Designing a minibinder against 3-hydroxyacyl-ACP dehydratase

A phenylalanine on an exposed strand was the landmark of this site on 3-hydroxyacyl-ACP dehydratase, offering a binder both a backbone to pair with and a ring to lean on.

The target sequence was: MRYILLDRITAVEPGRSARGLKAVTLTDEVLHDHFPDYPIYPGALLVEAAAQLAGFLVEVTENRPSAAPRRALLAQIDRAKFYRPAQPGDSVELFAELAQSLDAAAKLSVGADVRGEKCMRATLTFVLRAVDSERVHAQRRYLYALWTRELPDKVWLP

The 81-residue minibinder started as: GDEPYFEISAPGFDIEELIILEFVERMSKVSDDPERKKLYKKYAKKLKKAADKLAKEGTEEAREEFKKAVKEAYKELFENQ

The two are predicted to dock like this:
Amino acid sequence: MRYILLDRITAVEPGRSARGLKAVTLTDEVLHDHFPDYPIYPGALLVEAAAQLAGFLVEVTENRPSAAPRRALLAQIDRAKFYRPAQPGDSVELFAELAQSLDAAAKLSVGADVRGEKCMRATLTFVLRAVDSERVHAQRRYLYALWTRELPDKVWLP
Amino acid sequence: GDEPYFEISAPGFDIEELIILEFVERMSKVSDDPERKKLYKKYAKKLKKAADKLAKEGTEEAREEFKKAVKEAYKELFENQ
Repeated sequence: MRYILLDRITAVEPGRSARGLKAVTLTDEVLHDHFPDYPIYPGALLVEAAAQLAGFLVEVTENRPSAAPRRALLAQIDRAKFYRPAQPGDSVELFAELAQSLDAAAKLSVGADVRGEKCMRATLTFVLRAVDSERVHAQRRYLYALWTRELPDKVWLP
Repeated sequence: GDEPYFEISAPGFDIEELIILEFVERMSKVSDDPERKKLYKKYAKKLKKAADKLAKEGTEEAREEFKKAVKEAYKELFENQ
């Protein structure tokens, strides 16, 4: 995985919703390397963090322990809207809500807020695919265990 | 005031390319250097057109055109003055 942007999953209700956190820091290299004229934290990275949370929600919703896991792949970003840039020092609250689920596809509403102020809203569509790679499954299970380490109740992880 | 400063629909863009597109679009509106602002506006229009084509068509040809447009915009805006 190129970028691990989501830092923690703070709530999950399979089949319905999830919440998570992303910290923005001065050490985020994207702020320093590409745009010296006006360094802002890109809204596109908030979409990616929200997509990581949403993919998790889809996978815990649609997979079963009795079957090989299917992995969620982001197929479409619909009307991603950026309202305010996040800044270093911000704790970004991420959320994902399942809107529709049909067979091997899911549509979710996602967002990012800082201190109650709207930063990003989007609709995301995922497709579920069987993946023939134990390396991919092991990496995903490790990441999901890391993200959920502080949930008060255990959630089955695909 | 809850008008978005940027809005996009897209099939799976490369994240770095989306960052460049977002930045160029924003600078086309907020840059305080008139010469730079004109250049940002020029490439914001080119990039949006290529991104819309990719979103509509979804072909490898449209994806390569978008990648080329991003590379050209980055070069002209930040490497060549």

Every structure here, and every gain, loss or unchanged result, came from computation rather than measurement.

At the start, the binder's first strand paired with the target strand carrying that phenylalanine, F82, while its first helix lay across target F35, Y38 and P42 to L45. Each variant was made from, and compared with, the parent sequence, meaning the best binder up to that point.

Variant 1. The substitutions A10M, F13Y and F23M were together expected to enhance affinity, and all were carried forward. Binder F13 had lacked a steady contact, whereas Y13 hydrogen-bonded to target E48 and rested against L74 and I77. Binder M10 kept the backbone bond to target I77, and M23 held target F35 but released Y38. The tyrosine looked the likeliest contributor, though this variant did not isolate it.

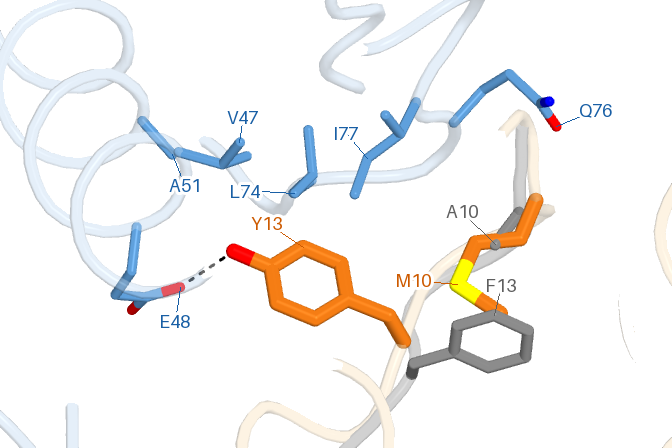
F13Y and A10M are shown near target E48, L74 and I77, with old side chains gray, new ones orange and target residues blue. Throughout, dashed lines are the polar contacts of just the one model drawn; the text counts only contacts that most of the models share.

Variant 2. Combining Y5F, L18G and R26E was predicted to be very harmful. In the parent sequence, Y5 had touched target F82 to R84, L18 had met target A44, and R26 had reached target Y38 and I40. The variant could not be placed reliably, so its contacts were unknown. Glycine may have loosened the helix.

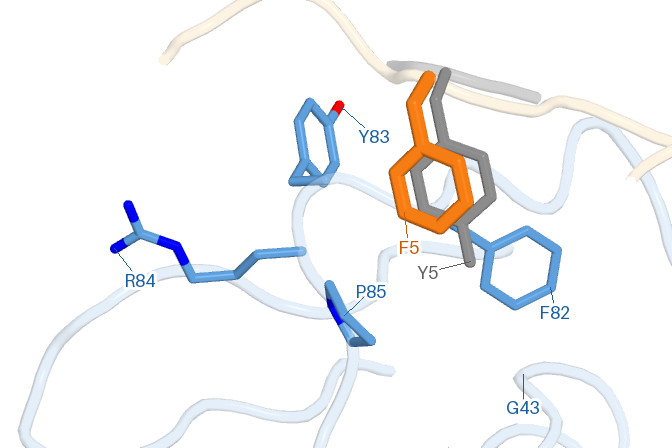
Y5F is shown beside target F82, Y83 and R84.

Variant 3. With I19G, E22V and R26P, affinity was expected to fall sharply, and again no trustworthy binding arrangement emerged. Glycine removed a side chain that had covered target F35, P42 and L45. Valine could not reproduce the glutamate's hydrogen bonds to the backbone of target G43 and A44, and proline tends to break helices. Any of these could have contributed.

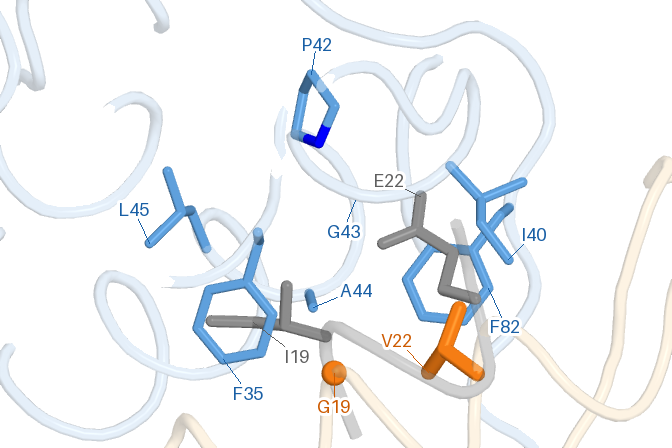
E22V and I19G appear with target F35, P42, G43 and A44.

Variant 4. G12S alone was predicted to be harmless but no real help, so the parent sequence stayed. Serine preserved this loop position's backbone bond to target A75 and added some packing there, apparently to little effect.

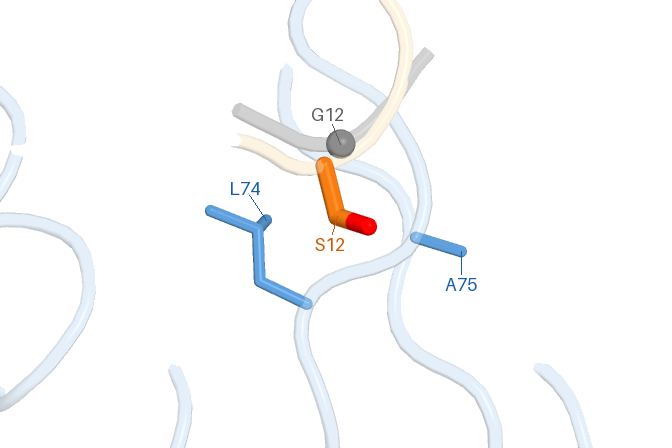
G12S is drawn next to target L74 and A75.

Variant 5. E7D, in the binder's strand, was expected to enhance affinity greatly, and it joined the parent sequence. Glutamate had simply leaned on target K81. Aspartate, one carbon shorter, kept that contact and formed a salt bridge with target R79, while binder S9 moved its hydrogen bond from the backbone of target R79 to that of D78. Since the charge was unchanged, the benefit probably lay in geometry.

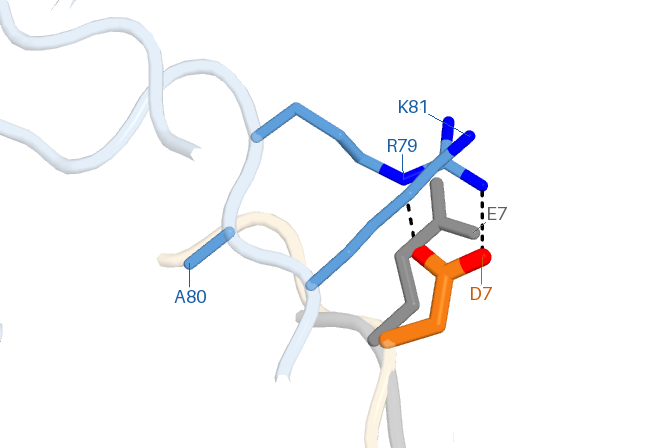
E7D is shown alongside target R79, A80 and K81.

Variant 6. F6L, G12E and I19L were predicted to be helpful as a set, and were retained. Binder L6 engaged target F82 as the phenylalanine had, and binder I8 now reached F82 too. In the helix, L19 exchanged target F35 for H34. Binder E12 gave up the backbone bond to target A75, but neighbouring Y13 took it over. The gain could not be assigned to any one substitution.

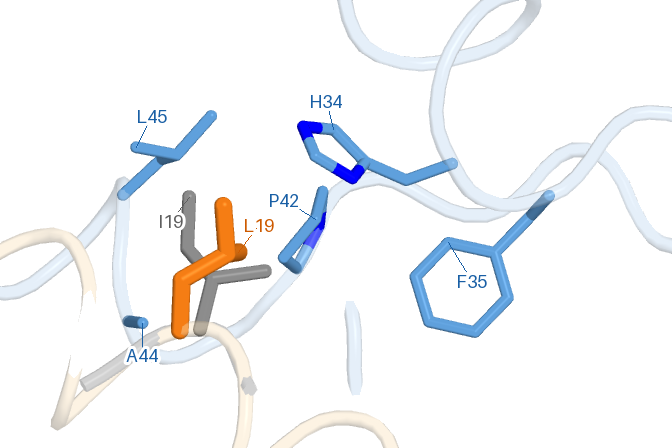
I19L appears among target H34, F35, P42, A44 and L45.

Variant 7. Two reversions, L6F and D7E, came with I15V, and the trio was expected to reduce affinity. The smaller V15 kept target Y3 and E48 but no longer reached A44 and L45, and binder I8 lost target F82. Thinner packing was a plausible cause. Notably, binder E7 also formed the salt bridge with target R79 here, so that bridge was not unique to aspartate.

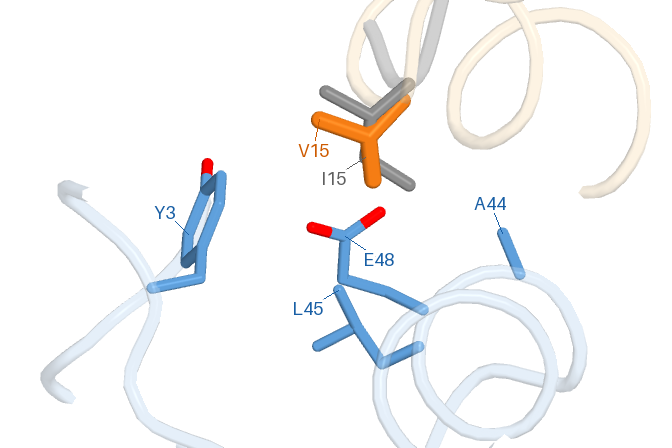
I15V is shown with target Y3, A44, L45 and E48.

Variant 8. A large reduction in affinity was predicted for L6V, E16L and M23G. Binder V6 still paired with and touched target F82. In the helix, however, L16 lost the glutamate's hydrogen bond to target Y3, and G23 gave up the methionine's contact with target F35. Those losses, perhaps with a more flexible helix, offered a likely explanation.

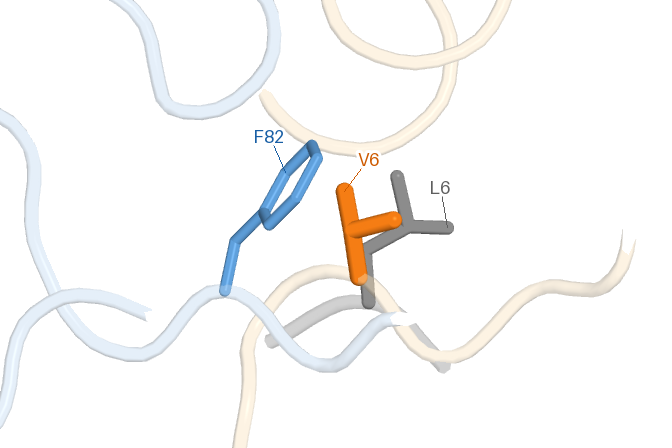
L6V is drawn beside target F82.

Variant 9. L6M, P11H and Y13M were expected to reduce affinity greatly. Binder M6 preserved the contacts with target F82, and H11, like the proline, only brushed the surface. Binder M13 merely grazed target I77, surrendering the tyrosine's packing and its bonds to target E48 and A75. Binder S9 and M10 also lost hydrogen bonds, suggesting that the whole loop had loosened.

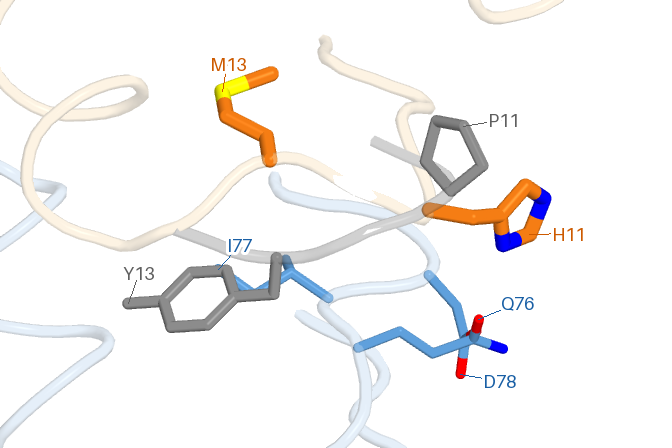
Y13M and P11H appear near target Q76, I77 and D78, with the old binder laid onto the new pose.

Variant 10. Three aromatic substitutions, D2F, P4W and V30Y, were predicted to be strongly harmful. Binder positions 2 and 4 left target K81 and Y83 for P85 and F82, and binder Y30 lost the valine's contact with target Y38. Binder Y5 also lost its backbone bond to target F82, so the added bulk may have disturbed the strand pairing.

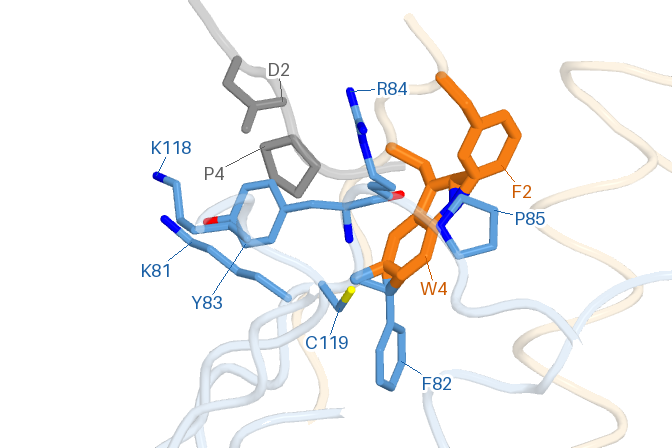
P4W and D2F are shown with target K81 to P85 and K118.

Variant 11. The single reversion M10A was expected to reduce affinity substantially. Methionine had both packed against target I77 and bonded to its backbone, whereas alanine hardly reached it. Binder Y13 lost its bond to target E48 as well. The long hydrophobic side chain therefore seemed to seat the loop for its neighbours.

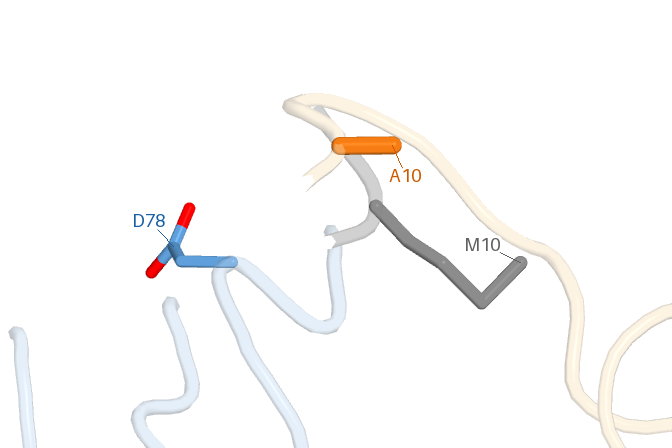
M10A is shown near target D78, with the old binder superimposed on the new pose.

Variant 12. Y13F removed just one hydroxyl group and was predicted to be very harmful. The ring still lay against target L74 and I77, but the hydrogen bond to target E48 and the backbone bond to A75 were gone. With no other substitution present, the inference was that the hydroxyl anchored this loop by donating a hydrogen bond to the target's carboxylate.

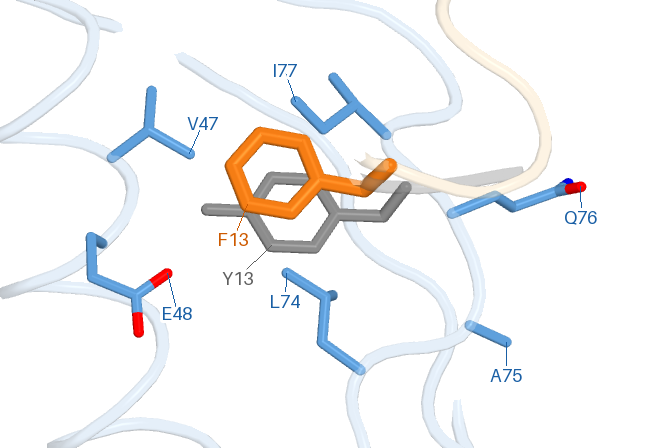
Y13F appears with target E48, L74, A75 and I77.

Variant 13. In the helix, M23E was expected to reduce affinity. Glutamate still touched target F35, but a charged group was probably a poorer partner for that ring than methionine. Binder I8, I15 and L18 also shed some packing.

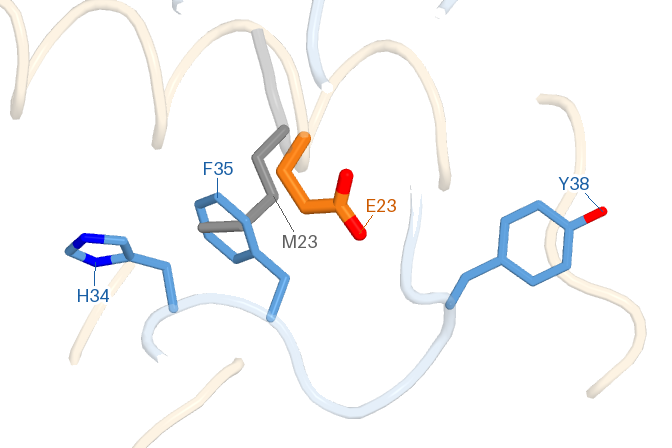
M23E is drawn near target H34, F35 and Y38.

Variant 14. I8M, M10I and Y13H together were predicted to do considerable harm. Binder M8 and I10 kept backbone bonds but lost their packing against target F82 and I77, respectively. Binder H13 met target L74 and I77 without bonding to E48, plausibly because histidine lacked the tyrosine's reach.

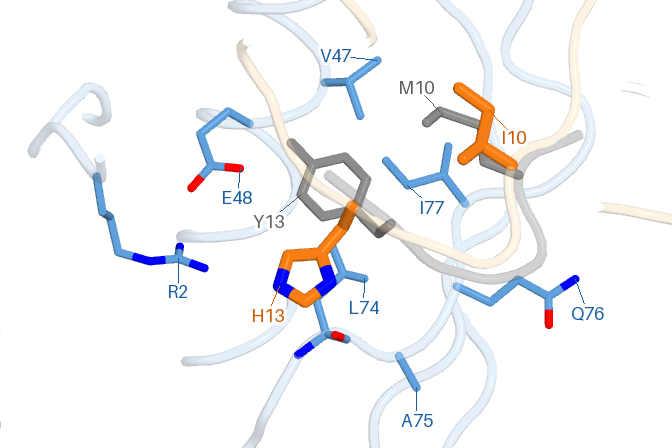
Y13H and M10I are shown with target E48, L74 and I77.

Variant 15. For Y5I, P11S and L18W, the prediction was a steep reduction in affinity. Binder I5 kept target F82 but lost Y83 and R84, while binder S11 remained peripheral. Tryptophan took the leucine's place among target A44, I77 and F82, trading V47 for A80. Binder Y13 lost its bond to target E48, perhaps because the larger ring displaced the loop.

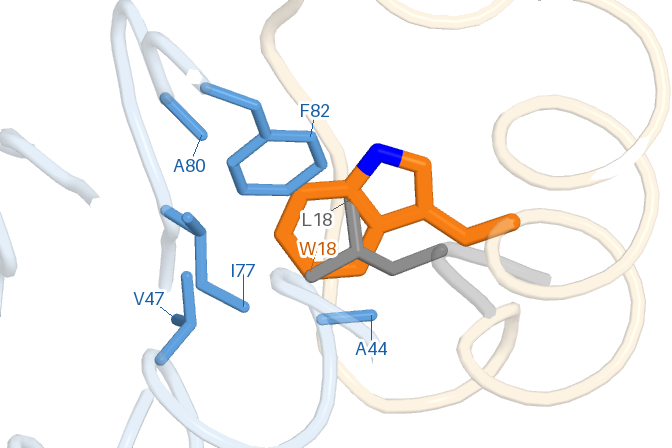
L18W appears among target A44, V47, I77, A80 and F82.

Variant 16. R26Y was expected to enhance affinity, and it was kept. Arginine had touched target P85, and tyrosine bridged from there to target I40. A flat ring probably suited these nonpolar side chains better, enough to offset the lost hydrogen bond between binder E16 and target Y3.

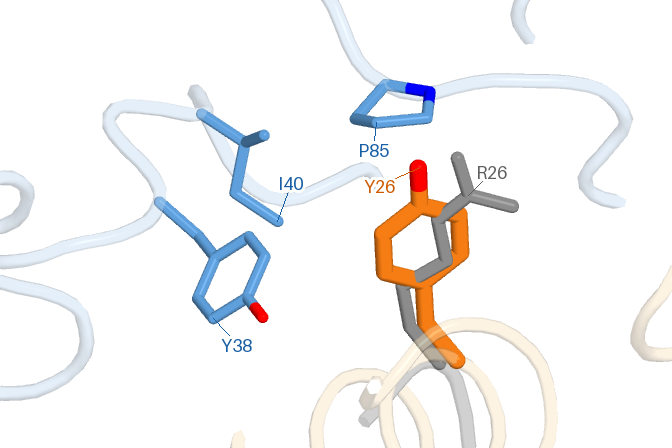
R26Y is shown beside target Y38, I40 and P85.

That variant was the best overall, carrying F6L, E7D, A10M, G12E, F13Y, I19L, F23M and R26Y. Its interface was modelled with confidence, and it was predicted to bind far better than the starting design.

Its sequence was: GDEPYLDISMPEYDIEELLILEMVEYMSKVSDDPERKKLYKKYAKKLKKAADKLAKEGTEEAREEFKKAVKEAYKELFENQ

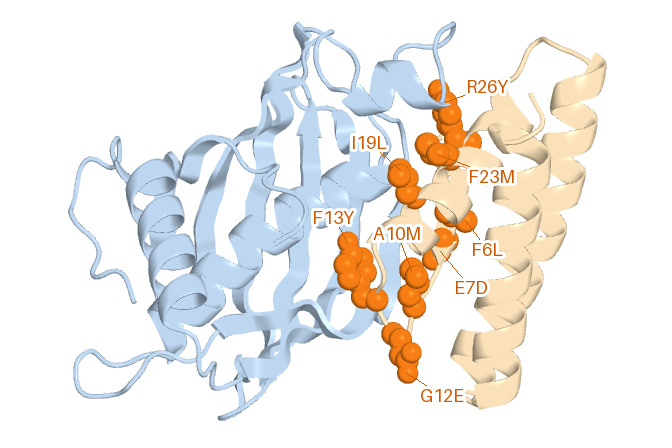
The final complex is shown with the target pale blue, the binder pale orange and the side chains that differ from the start as orange spheres.

So what did this target want? The predictions favored a binder strand paired with target A80 to F82, with tyrosine at binder position 5, hydrophobic residues at 6 and 8, and aspartate at 7 facing target R79. In the binder's loop, single substitutions argued strongly for methionine at 10, against target I77, and tyrosine at 13, bonded to target E48.

Along the binder's helix, the predictions favored aliphatic side chains at 15, 18 and 19 around target A44, and glutamate at 22 for the backbone of target G43 and A44, although these positions were only changed in combinations. Methionine at binder 23, on target F35, and tyrosine at binder 26, between target I40 and P85, had direct support. The predictions discouraged losing the hydroxyl at binder 13, shrinking 10 or placing an acid at 23. Less certainly, they warned against glycine or proline in the helix and bulky aromatics at binder positions 2, 4 and 18.